The target was the RNA polymerase sigma factor SigI from Mycobacteriaceae.

Target sequence: MAGAAPAAVGVDAAEHRQVTDAFITACANGDLAALASVLDPSVWGVGTVLTDPALRQVNHGRHDVATNLLRYLGPGATVVSAAEPVLLAYDRRRLFAVVVLTIRDGLVLKIEATADPSARTQ

Starting nanobody, numbered sequentially along its chain: QVQLVESGGGLVQAGGSLRLSCAASGSISSIIIMGWYRQAPGKERELVAAIVTRSGGTYYADSVKGRFTISRDNAKNTVYLQMNSLKPEDTAVYYCAAIDLRKREEYWGQGTQVTVSS

In silico complex, binder last:
């Protein structure tokens, strides 16, 4: 009885990568429906501003969170995965946000971001 | 070319404390995040705590909030994890990690064992 090739480390790791990749792709495409579909119905997000850490914004629910995410991470930004679950967001080659995802049951439950809005060009 | 040297792991009784250290050397000017991951037997590696080097902003896993504190000594390029009120479920190999802005590279220490006995 020959065994199959060794599976990847744990099923949860592969699932987390799939969700993360779908999240990144939806941001790159500006696809609100696709982005919302990878968010938990109880999803929430918190963003802090690098130059004023006391300034926080909190969003709740798929629609509000997805809309806010696309405002900052949509087309024009480049979002890449780093050491899971950390994401980096670039405007051209300038890092403007660090994002940490919390994934549960195959969906994004929480998004924590530290942003430097002055790093974006306009 | 970043080297991460970890220290401070060991065996401790539940309720006890440990302080982990991670000294970074080499081409460290472009490191934007340093942090601690852990992996227990049979489990996936998980992010425990992280610090953004320029802002000092911190992240903690929910399971360690209020018990663990990450800090950074800029003069020594060293990151610390103060672990208080340790529980048997905190038993794991703890890895220091650094994320480089320019090369989009991850650097990892060799890991240090933390064992919490009841």
């Amino acid at each position: 009885m020959a065994g199959a090739a060794p599976a990847a480390v744990g099923v949860d790791a592969a699932e987390h990568r799939q969700v993360t990749d779908a999240f990144i792709t939806a941001c790159a495409n500006g696809d609100l429906a696709a982005l919302a579909s990878v968010l938990d119905p109880s999803v929430w997000g918190v963003g802090t501003v690098l130059t004023d850490p006391a300034l926080r914004q909190v969003n709740h629910g798929r629609h509000d969170v997805a809309t806010n995410l696309l405002r900052y991470l949509g087309p024009g930004a480049t979002v890449v995965s780093a050491a899971e679950p950390v994401l980096l967001a670039y405007d051209r080659r300038r890092l403007f946000a660090v994002v940490v995802l919390t994934i549960r049951d195959g969906l994004v439950l929480k998004i924590e971001a530290t942003a430097d809005p002055s790093a974006r060009t306009q | 070319q970043v080297q991460l040297v970890e220290s401070g792991g060991g065996l401790v009784q539940a309720g006890g404390s440990l302080r982990l250290s991670c000294a970074a050397s080499g081409s460290i000017s472009s490191i934007i995040i340093m942090g601690w991951y852990r992996q227990a037997p049979g489990k996936e590696r998980e992010l425990v705590a992280a610090i953004v080097t320029r802002s000092g902003g911190t992240y903690y896993a929910d399971s360690v909030k209020g018990r663990f504190t990450i800090s950074r000594d800029n003069a020594k390029n060293t990151v610390y994890l103060q672990m208080n009120s340790l529980k048997p479920e905190d038993t794991a190999v703890y890895y220091c990690a650094a994320i480089d802005l320019r090369k989009r590279e991850e650097y990892w220490g060799q890991g240090t064992q933390v064992t919490v006995s009841s």

All structures were computer models, and every effect on binding was predicted from them rather than measured.

## Mutant 1: E106->K

As a result of E106->K in the binder's CDR3, predicted affinity toward the target was reduced. The glutamate had rested against target A82 and A83 and formed a hydrogen bond to the A83 backbone. The lysine mutant could not be placed reliably, so its contacts were unknown, but reversing the charge and lengthening the side chain may have disrupted that fit. The starting nanobody remained the best design so far.

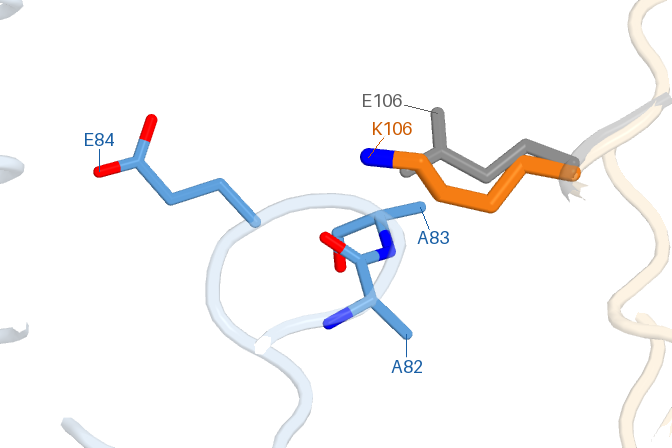
E106->K overlaid on the earlier pose, with the old side chain gray, the new one orange, and target A82, A83 and E84 blue. Dashes in these pictures mark polar contacts in a single prediction; some don't hold up in repeat predictions, and the text doesn't count them.

## Mutant 2: I32->N and I99->Y

Pairing I32->N in CDR1 with I99->Y in CDR3 was likely a setback for predicted binding. Binder I32 had touched target L88 and L95, while I99 had covered target A82, A83 and V86. No dependable pose emerged. Asparagine may have been too polar for the leucines, or tyrosine too large for its site, but the effects could not be separated. Neither substitution was kept.

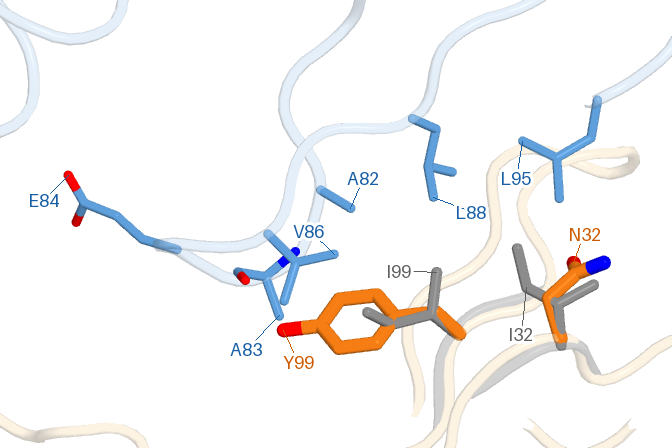
I32->N and I99->Y overlaid on the earlier pose, near target A82, A83, V86, L88 and L95.

## Mutant 3: E106->R

The prediction flagged E106->R for a possible affinity loss, and it was dropped. Arginine's side chain can donate hydrogen bonds but cannot accept them as glutamate does, so it may have been unable to replace the bond to the target A83 backbone. The modelled complex was too uncertain to confirm this.

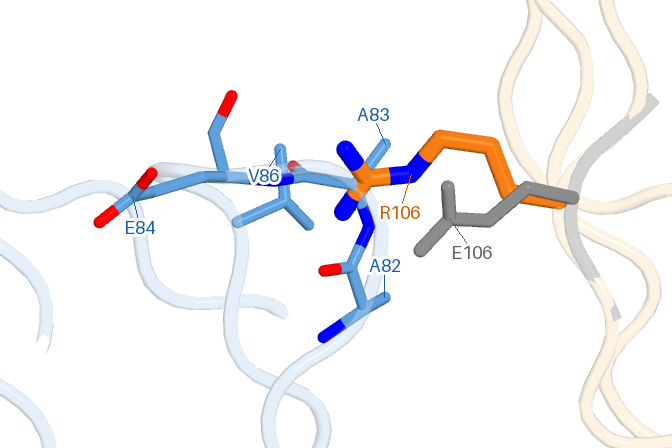
E106->R superimposed on the earlier pose, beside target A82, A83, E84 and V86.

## Mutant 4: Y59->R

With Y59->R in the binder's CDR2, the complex was expected to be less stable. The tyrosine had lain against target V100 and E112. Although arginine could in principle pair with that glutamate, no convincing arrangement was found. Losing the ring against the valine plausibly cost more than a positive charge could return, and the tyrosine stayed.

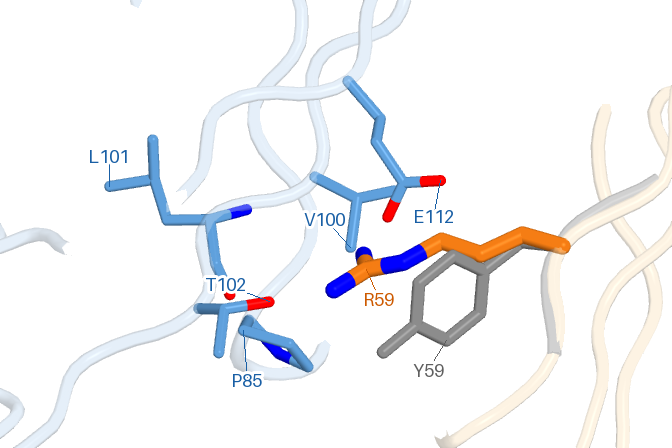
Y59->R overlaid on the earlier pose, with target P85, V100, T102 and E112.

## Mutant 5: E106->F

As a result of E106->F, computed affinity decreased relative to the starting design. Phenylalanine offered a nonpolar surface to target A82 and A83, but its side chain had no way to hydrogen-bond to their backbone. Its placement was unresolved. Since this replacement was neutral, added positive charge could not be the whole explanation for the losses at this position.

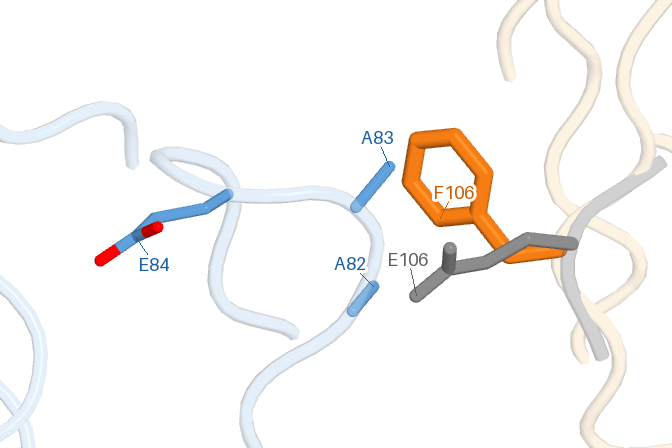
E106->F set onto the earlier pose, next to target A82, A83 and E84.

## Mutant 6: Y59->K

Due to Y59->K, the modelled interaction was undermined, and the starting design was retained. Lysine put a flexible, charged chain where a flat ring had met target V100 and E112, and no trustworthy pose resulted. Together with the arginine mutant, this suggested that a nearby target glutamate was not enough to make a cation useful here.

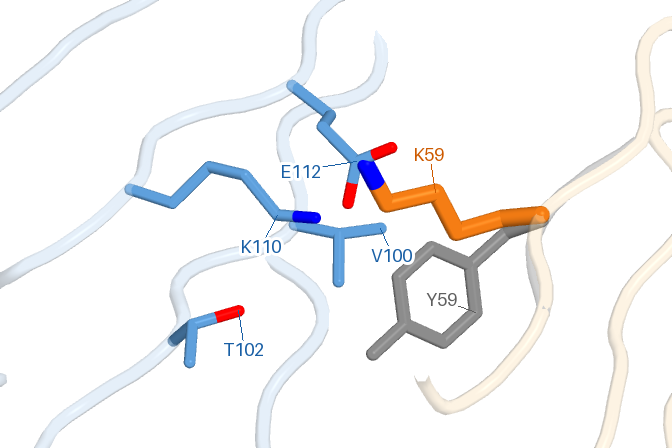
Y59->K overlaid on the earlier pose, among target V100, T102, K110 and E112.

## Mutant 7: I32->M

As a result of I32->M, some predicted affinity was lost. Methionine preserved the hydrophobic character of the residue facing target L88 and L95, yet the mutant had no well-defined binding mode. The branched, less flexible isoleucine may have fitted those leucines better, and it stayed in place.

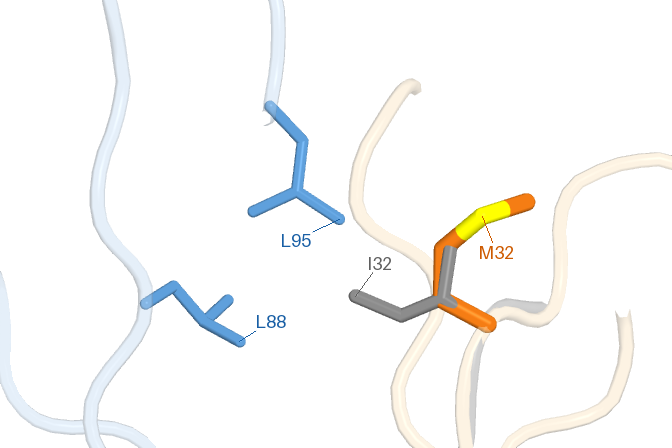
I32->M superimposed on the earlier pose, facing target L88 and L95.

## Mutant 8: Y59->G and I99->L

The combination of Y59->G and I99->L was predicted to be a setback and was not adopted. Glycine removed the side chain that had met target V100 and E112, while leucine reshaped the one over target A82, A83 and V86. The new contacts could not be established, and this mutant alone did not show which substitution was responsible.

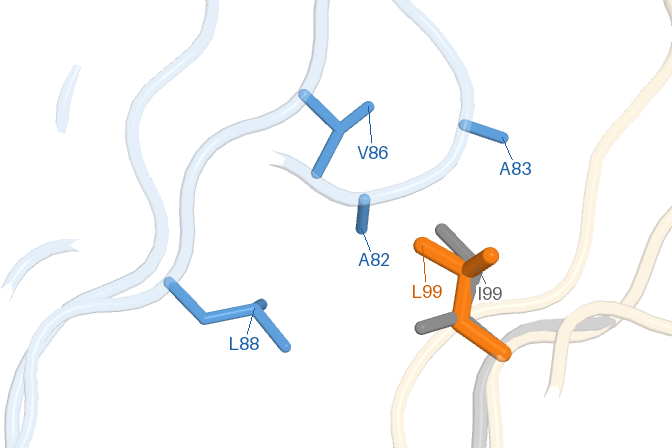
I99->L overlaid on the earlier pose, with target A82, A83, V86 and L88.

## Mutant 9: I99->L

On its own, I99->L drew a flag for a possible loss of computed affinity. It was therefore unfavorable even with binder Y59 intact. Leucine matches isoleucine in size but branches one carbon farther from the backbone, which may have spoiled the fit against target A82, A83 and V86. No reliable pose was available to check this, and isoleucine was kept.

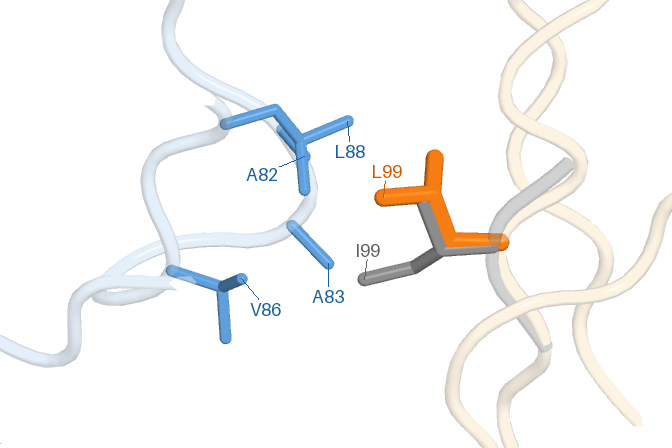
I99->L alone, set onto the earlier pose beside target A82, A83, V86 and L88.

## Mutant 10: V52->S

Assuming the binder acquired V52->S in CDR2, the complex was expected to be less stable. The valine had made no consistent contact with the target, and the serine mutant could not be positioned with confidence, so the contacts did not explain the result. Valine, which may have supported the loop or its neighbors, was retained.

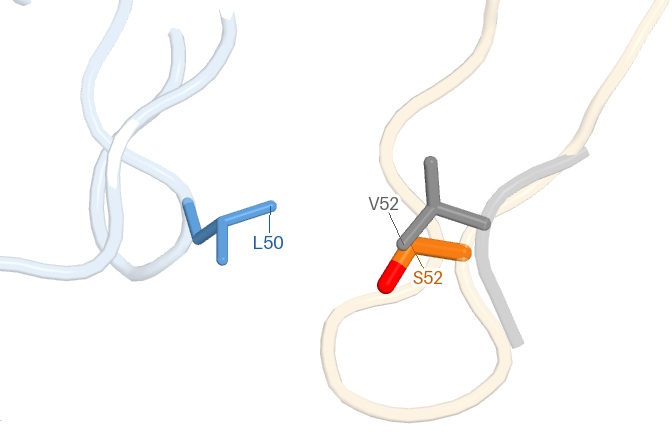
V52->S shown with target L50.

## Mutant 11: I33->W

As a result of I33->W in CDR1, predicted affinity fell, and the substitution was discarded. The isoleucine had sat against V98 on a target strand. Tryptophan is also hydrophobic, but its much larger, rigid ring system may have crowded this site. Where it would settle remained uncertain.

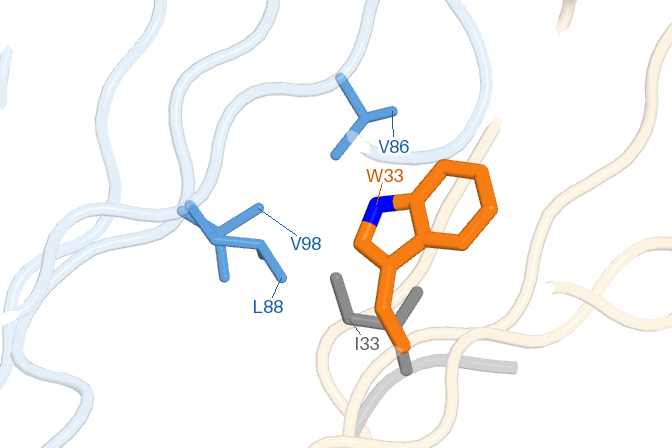
I33->W shown with target V86, L88 and V98.

## Mutant 12: E106->W

Due to E106->W, the interaction was predicted to weaken, leaving the starting nanobody as the best design so far. The model gave no firm placement. Like phenylalanine, tryptophan brought bulk to target A82 and A83 without an oxygen to accept a hydrogen bond, which again pointed to the value of the polar link to the target backbone.

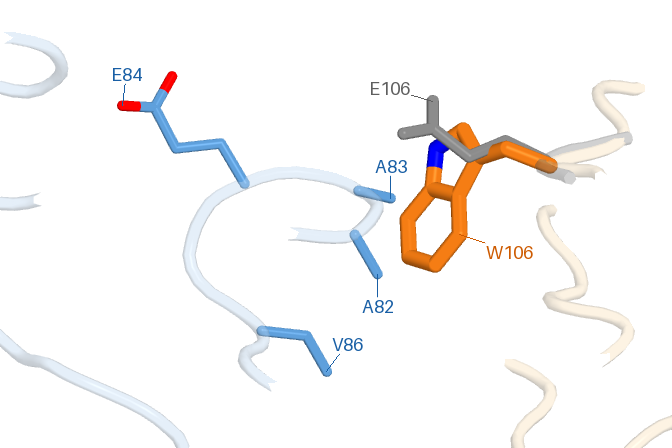
E106->W overlaid on the earlier pose, near target A82, A83, E84 and V86.

## Mutant 13: G57->Q and K103->Y

As a result of G57->Q in CDR2 and K103->Y in CDR3, predicted affinity toward the target was gained. Neither original residue had engaged the target consistently. The glutamine now grazed target T48 and T114, and the tyrosine leaned on target V80. Adding contact from previously idle positions probably helped, although neither substitution was tested alone. Both were carried forward in the new best design so far.

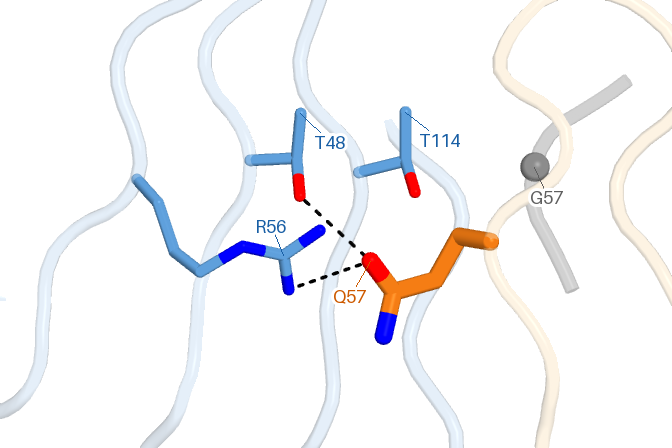
G57->Q shown with target T48, R56 and T114.

## Mutant 14: Y59->F

Added to that design, Y59->F was likely an improvement in predicted binding. Phenylalanine preserved the tyrosine's contacts with target V100 and E112 and also reached target V98. Removing the hydroxyl may have let the ring settle more fully against the valines. A preference for a nonpolar ring was also consistent with the arginine, lysine and glycine-containing mutants. This became the best design so far.

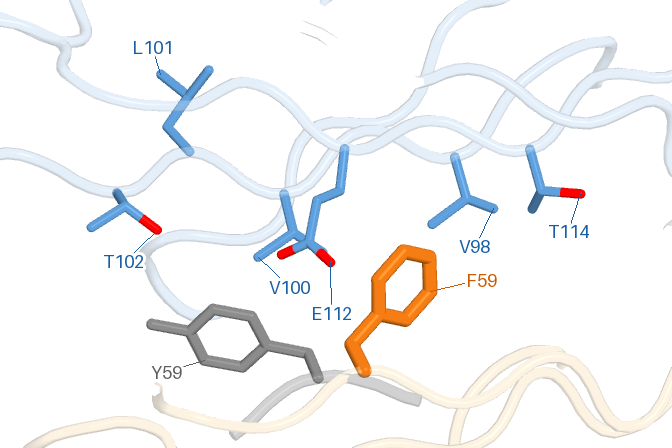
Y59->F among target V98, V100, E112 and T114.

## Mutant 15: I99->V and E106->R

The pair I99->V and E106->R was flagged for a large predicted affinity loss against mutant 14. Valine shortened the side chain covering target A82, A83 and V86. Arginine replaced a glutamate that, in this background, touched target A83 and hydrogen-bonded to its backbone. No credible pose was obtained. Arginine had already been unfavorable alone, but in a different background, so valine's share of the loss was unknown. Neither was kept.

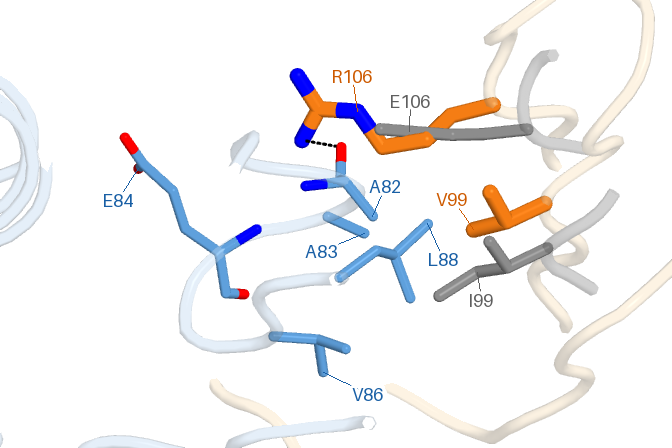
I99->V and E106->R with target A82, A83, E84, V86 and L88.

## Mutant 16: E106->Q

With E106->Q added to mutant 14, the complex was expected to be more stable. Glutamine stayed against target A83, while its hydrogen bond moved from the backbone of A83 to that of A82. Elsewhere, binder Y37 lost its packing against target E84, as did binder L101 against target L95.

Unlike the other replacements tried here, glutamine preserved glutamate's size and an oxygen able to accept a hydrogen bond. It also added a donor and removed a negative charge near target E84, either of which may have helped. The substitution was kept.

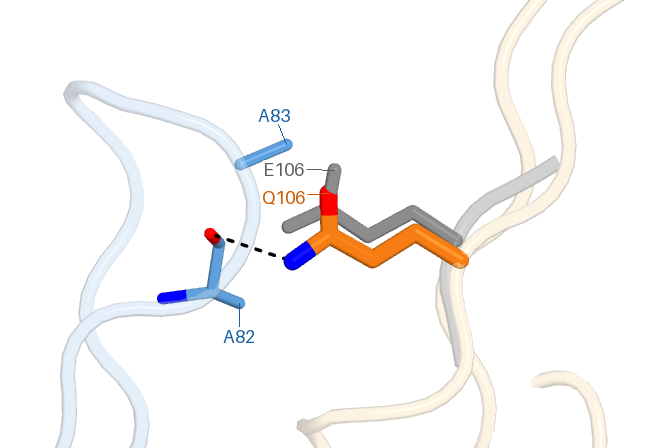
E106->Q beside target A82 and A83.

## The final design and what the target favored

The best design overall was mutant 16, carrying G57->Q, Y59->F, K103->Y and E106->Q. It was predicted to bind far better than the starting nanobody, and its interface was modelled with confidence.

Final sequence: QVQLVESGGGLVQAGGSLRLSCAASGSISSIIIMGWYRQAPGKERELVAAIVTRSGQTFYADSVKGRFTISRDNAKNTVYLQMNSLKPEDTAVYYCAAIDLRYREQYWGQGTQVTVSS

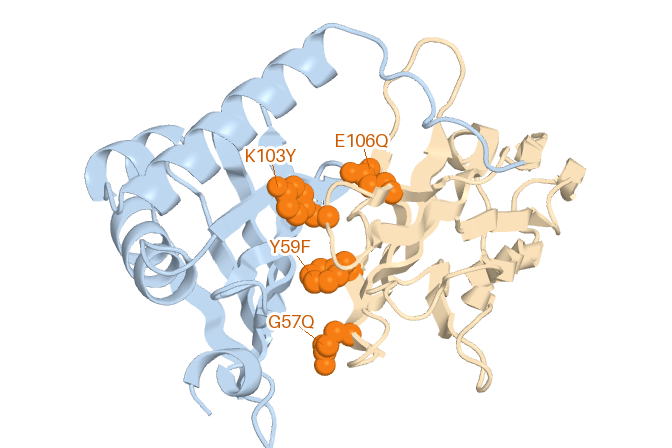
The whole final complex, with the target pale blue, the binder pale orange, and side chains that differ from the start as orange spheres.

The modelled interface extended well into the binder's framework, which no mutant probed. Binder Y37 hydrogen-bonded to the backbone of target A83 and E84, L47 lay against target P85 and V100, and D62 and K65 formed salt bridges with target K110 and E112, respectively. Binder Q39, R45, Y95 and W108 held the target's N-terminal loop between G3 and A7. Like charges remained close at binder E44 and target D12, and at binder K65 and target K110.

Within the CDRs, the predictions favored closely fitted nonpolar side chains over the target's hydrophobic strands. Isoleucine remained the choice at binder positions 32, 33 and 99, as did valine at 52, which met target V98 in the final model. Position 59 did best with phenylalanine against target V98 and V100, and position 106 with a neutral amide that could bond to the target backbone. Binder Q57 and Y103 were favored as a pair, finally reaching target L50 and T114, and target V80, respectively.

The predictions argued against positive charges at binder positions 59 and 106, large aromatics at 33 and 106, and serine at 52. Even conservative exchanges, methionine at 32 and leucine at 99, were unfavorable. They favored preserving the branched hydrophobic residues, adding contact from unused loop positions, and adjusting polarity at 59 and 106 while keeping nearly the same side-chain shape.